The target was RNA pyrophosphohydrolase from Alphaproteobacteria, possibly a single domain of it.

Target sequence: MTEKLYRPNVGIMVINKNGKVFAAHRADTREKAWQMPQGGIDGNEEPLDAAKRELFEETGIKSVTLVAESKEWFFYDFPSDVKFISEKKKTFSGQKQKWFLFLFEGKESEIDLDRPHREFNDWHWEDAENMPKLIVEFKKAVYEKVVEEFLPFIDAYRS

Starting minibinder: MKVTEIKENGKTVYIFKEKKDGKTYYYFVVFDENGEKLLFIAPRPEYLDEGYDFVKDEVGENIRNLGEEKEFSEEEVKKLLQ

None of these binders was made or tested, and all structures and binding effects are predictions.

The first candidate, Asn62His, changed a binder loop residue that lay against target His117 and hydrogen-bonded to it through the backbone. It was inferior by the score to the starting design, which remained the reference. No reliable pose emerged, so a poor fit of the larger ring was only a guess.

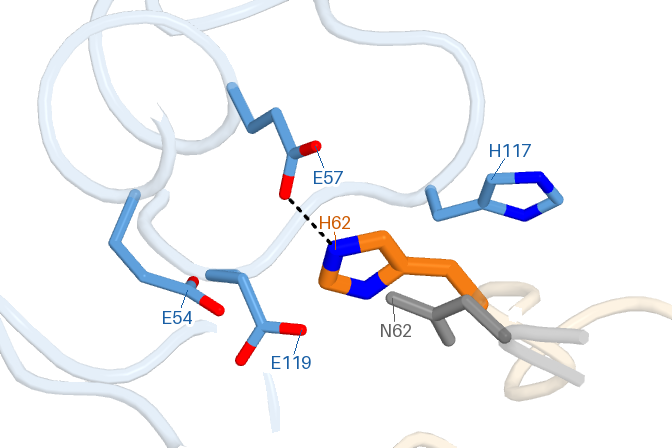
Asn62His near target Glu54, Glu57, His117 and Glu119, with the old side chain gray, the new one orange and target residues blue. These views use one predicted model apiece and draw its polar contacts as dashes; the description keeps to bonds found in a majority of the models.

Phe40Ala shortened a residue in the binder's fourth strand whose backbone paired with target Ile85. A weaker binder was expected, and its placement was again uncertain. Alanine can form the same backbone bonds but favors strands less, so the ring may have supported the pairing.

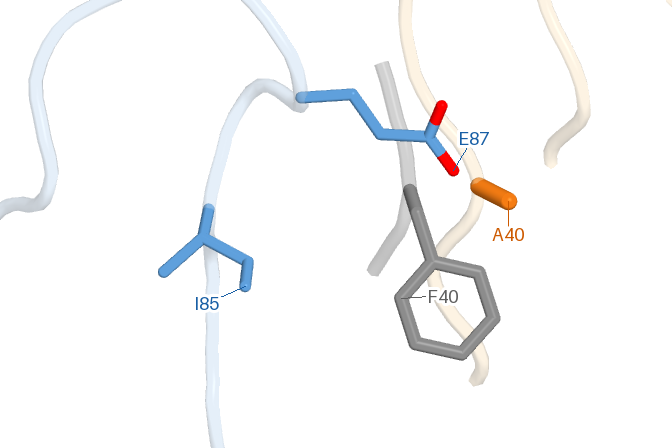
Phe40Ala with target Ile85 and Glu87.

Ala42Asp/Asp57Glu altered a strand residue that grazed target Lys83 and a helix residue salt-bridged to target Arg7. This candidate was far inferior by the score. Without a dependable pose, neither the added charge on the strand nor the longer acid could be singled out.

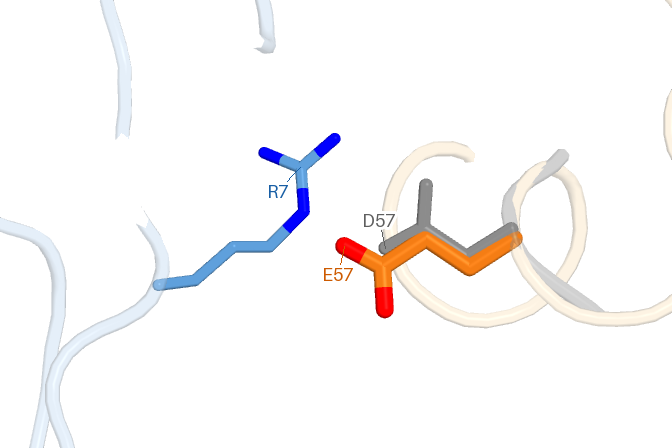
Asp57Glu with target Arg7, the variant laid onto the earlier design's pose.

Next came Glu36Phe/Asp49Ser. Binder Glu36, in a loop, had no lasting contact. Asp49, in the first helix, formed a salt bridge with target Arg26 and a hydrogen bond with Gln35, but sat near the target's acidic Asp28 and Glu119. The pair was expected to bind more strongly and became the reference. In a shifted pose, Phe36 lay across target Ile85, Ser86, Glu87 and Lys89, Ser49 made a backbone hydrogen bond with Arg26, and binder Lys37 gained backbone pairing and a salt bridge with Glu87. Added packing, relief of charge repulsion or both could have helped.

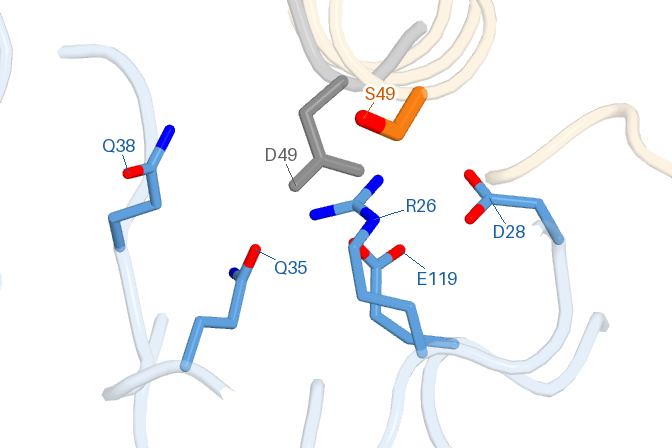
Asp49Ser with target Arg26, Asp28, Gln35, Gln38 and Glu119.

In Glu8Arg/Phe54Ile, the binder's first-strand glutamate had no steady target partner, while the helix phenylalanine touched target Arg7, Phe78, Phe84 and Gln95. The result was superior by the score, and both substitutions were kept. Arg8 remained out of contact and Ile54 touched only Phe84, but binder Phe40 and Glu50 now reached target Phe78. The smaller side chain may have let its neighbors settle, although a contribution from Arg8 could not be excluded.

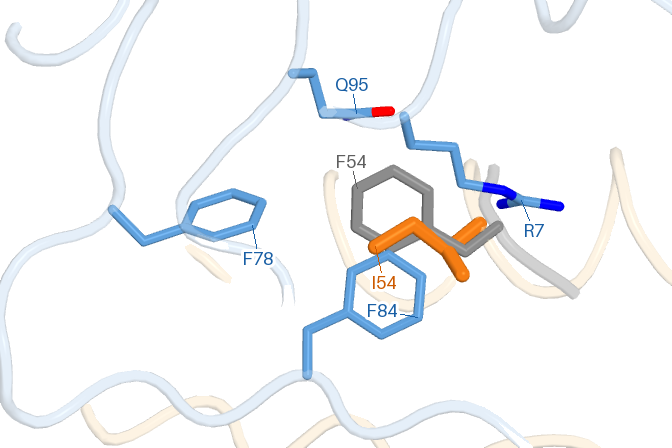
Phe54Ile with target Arg7, Phe78, Phe84 and Gln95.

Pro43Arg replaced a binder loop proline resting on target Asp81 and Val82. The score was essentially level, and the reference stood. Arginine touched Asp81 without forming a salt bridge, which may explain why the opposite charge brought no benefit.

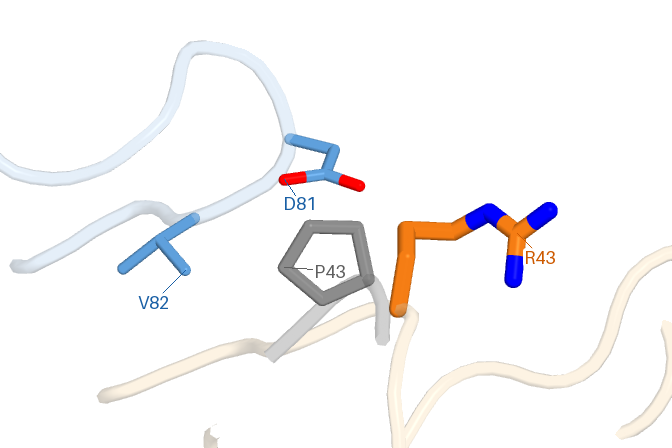
Pro43Arg with target Asp81 and Val82.

Ala42Leu/Arg44Lys changed a strand alanine, by then without steady contact, and a loop arginine salt-bridged to target Asp81. Stronger binding was predicted, making this the new reference. Leu42 packed against target Val82, whereas Lys44 held no persistent contact. The added hydrophobic packing plausibly outweighed the lost bridge, though the two were not tried separately.

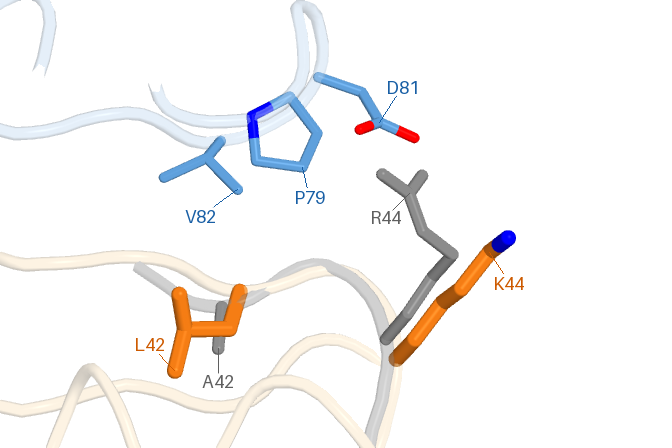
Arg44Lys and Ala42Leu with target Pro79, Asp81 and Val82.

Asn65Gly removed a binder loop side chain that had no regular contact with the target. Predicted binding hardly moved, and the substitution was not adopted. Glycine made no contact either, consistent with a position that contributed little in this design.

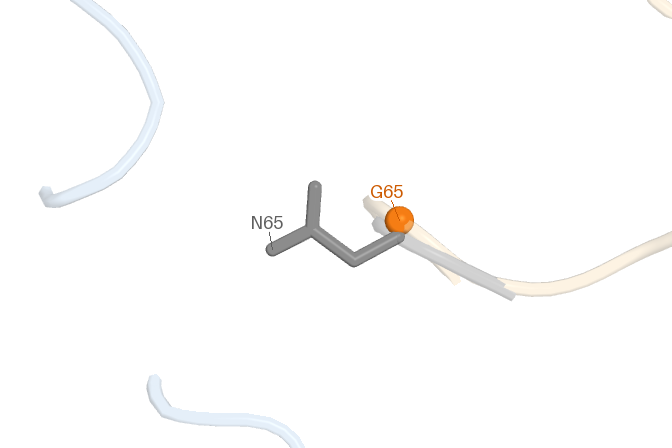
Asn65Gly, with no target residue close enough to draw.

Phe40Val/Pro43Leu followed. The binder's phenylalanine then lay against target Phe78, Val82, Lys83 and Phe84, and its proline against Asp81 and Val82. By the score, the candidate was far inferior to the reference. Val40 retained only Phe84, while Leu43 touched Asp81 and paired with its backbone. Valine suits strands, so lost hydrophobic coverage was a likelier cause than strand preference, but Leu43 may have shared the cost.

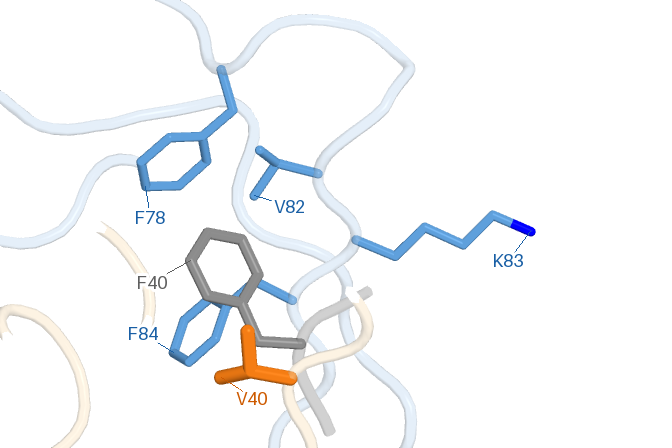
Phe40Val with target Phe78, Val82, Lys83 and Phe84.

Gly51Ala added a methyl group in the binder's first helix, at a position without steady target contact. The candidate was expected to be a much stronger binder and took over as the reference. Ala51 made no direct contact either, but binder Leu39 gained packing on target Ile85, and Glu46 engaged Arg26 and Val136, while some other contacts lapsed. Alanine favors helices far more than glycine, so it probably steadied the helix carrying many of the interface side chains.

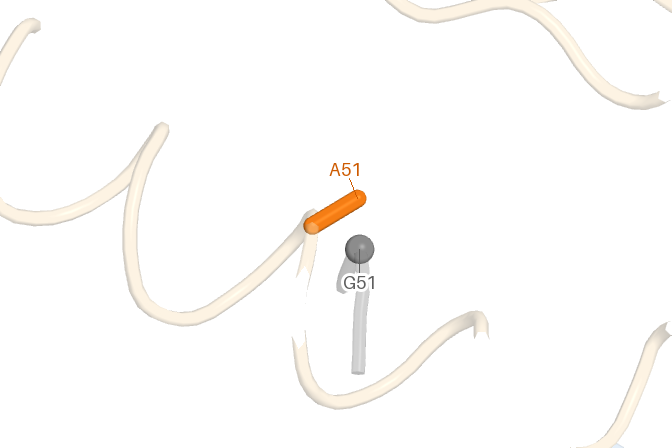
Gly51Ala, with no target residue near enough to be shown.

Phe36Met/Leu38Lys replaced a binder loop ring resting on target Ile85 and Ser86 and a strand leucine resting on Phe84. Much weaker binding was predicted. Met36 only brushed Glu87, Lys38 hydrogen-bonded to Ser86 instead of covering Phe84, and binder Ile54 also lost Phe84. A polar contact was apparently poor compensation for the hydrophobic packing.

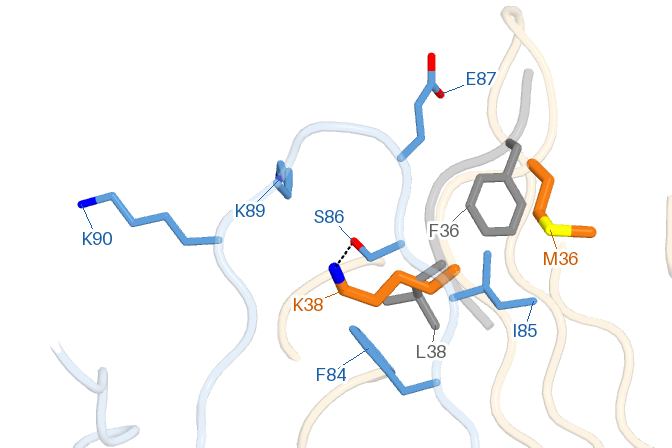
Leu38Lys and Phe36Met with target Phe84, Ile85, Ser86, Glu87, Lys89 and Lys90.

Pro43Glu/Asp53Arg changed the binder proline touching target Asp81 and a helix aspartate that formed a salt bridge with target Arg7 and a hydrogen bond with Gln95. The score placed it far below the reference. Glu43 sat beside the like-charged Asp81. Arg53 bridged to target Glu58 and Glu119 instead of Arg7 and approached the positive Lys139. Either charge mismatch could have outweighed the new salt bridges.

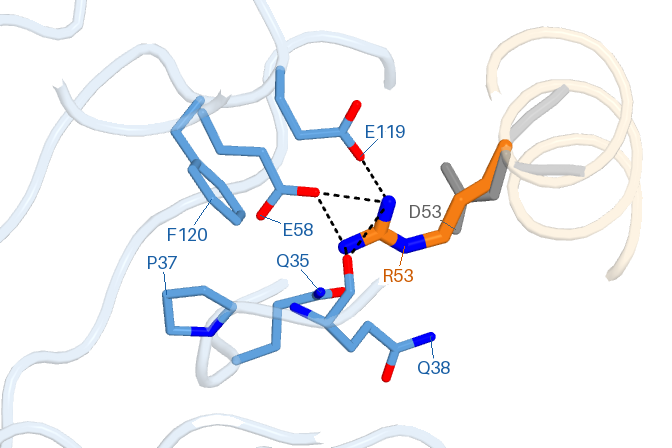
Asp53Arg with target Gln35, Pro37, Gln38, Glu58, Glu119 and Phe120, the old binder laid onto the new pose.

In Phe40Tyr/Leu48Lys, the original strand ring contacted target Val82 and Phe84, and the helix leucine contacted target Asp28. This pair was expected to bind more weakly. Tyr40 kept Phe84 and hydrogen-bonded to Thr91 but lost Val82, while Lys48 bonded to the backbone of Asp28. Binder Phe36 also left Ile85 and Ser86, suggesting that the new hydrogen bonds came at the expense of packing.

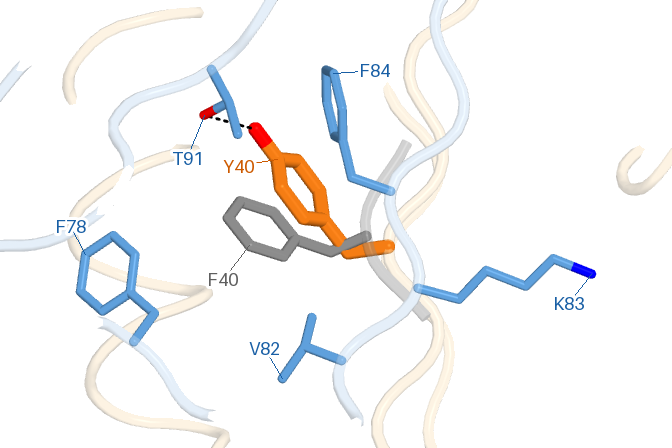
Phe40Tyr with target Phe78, Val82, Lys83, Phe84 and Thr91.

Pro43Thr/Glu46Leu altered the binder proline on target Asp81 and a helix glutamate that touched target Val136 and made a backbone hydrogen bond with Arg26, despite lying near acidic Glu31. It proved far inferior by the score. Thr43 hydrogen-bonded to Asp81, but Leu46 found no steady partner, and binder Phe36 and Leu42 lost target Ile85 and Val82, respectively. Removing a repulsion seemingly did not repay the lost contacts, though the responsible substitution was unclear.

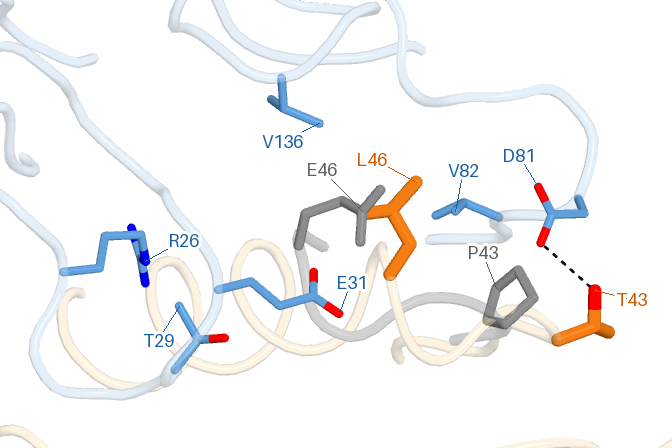
Glu46Leu and Pro43Thr with target Arg26, Thr29, Glu31, Asp81, Val82 and Val136.

Pro43Arg/Glu50Leu again replaced the proline on target Asp81, together with a binder helix glutamate that hydrogen-bonded to target Tyr76 and Gln95, formed a salt bridge with Lys139 and packed among Tyr76, Phe78 and Phe138. A far weaker binder was expected. Arg43 scarcely reached Asp81, and Leu50 kept the two phenylalanines but none of the polar bonds. Since Pro43Arg alone had been neutral in an earlier reference, losing the carboxylate was the likelier cause.

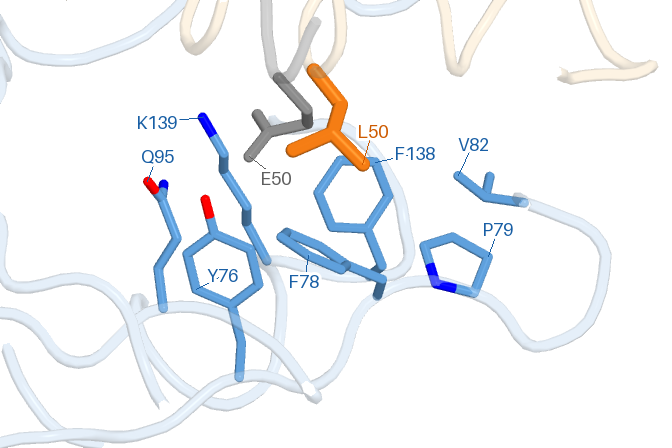
Glu50Leu with target Tyr76, Phe78, Pro79, Val82, Gln95, Phe138 and Lys139.

The best design was therefore the Gly51Ala candidate, carrying Glu8Arg/Glu36Phe/Ala42Leu/Arg44Lys/Asp49Ser/Gly51Ala/Phe54Ile. It was far superior to the start by the score, with a confidently predicted interface.

Final sequence: MKVTEIKRNGKTVYIFKEKKDGKTYYYFVVFDENGFKLLFILPKPEYLSEAYDIVKDEVGENIRNLGEEKEFSEEEVKKLLQ

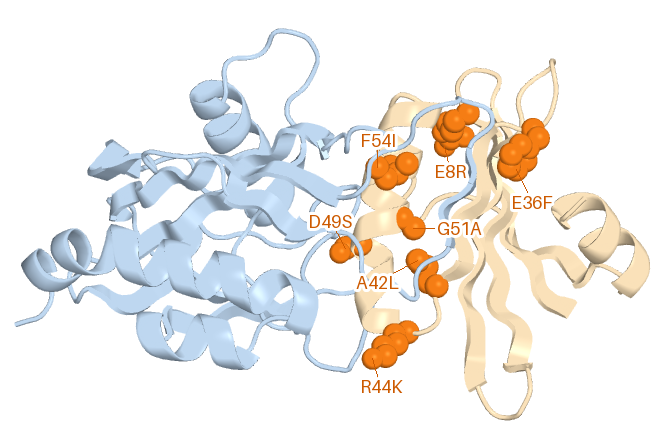
The final complex, with the target pale blue, the binder pale orange and side chains that differ from the start as orange spheres.

Overall, the predictions favored a binder strand paired through Lys37, Leu39 and Ile41 with the backbone of target Glu87, Ile85 and Lys83. Hydrophobic side chains at binder positions 36, 38, 40, 42 and 54 covered the target from Val82 to Ser86, with phenylalanine preferred at 40. On the binder's helix, they favored alanine over glycine at 51 and retained Tyr47 against target Pro79 and Phe138, Glu50 facing target Tyr76, Gln95 and Lys139, and Asp53 and Asp57 facing target Arg7. Binder Asn62 and Arg64 held the target loop around His117.

The predictions argued against shrinking binder Phe40, trading strand packing for polar contacts, removing the helix's paired acids, or placing acids beside target Asp28, Asp81 and Glu119. Most of these cautions rested on double substitutions, leaving individual effects uncertain.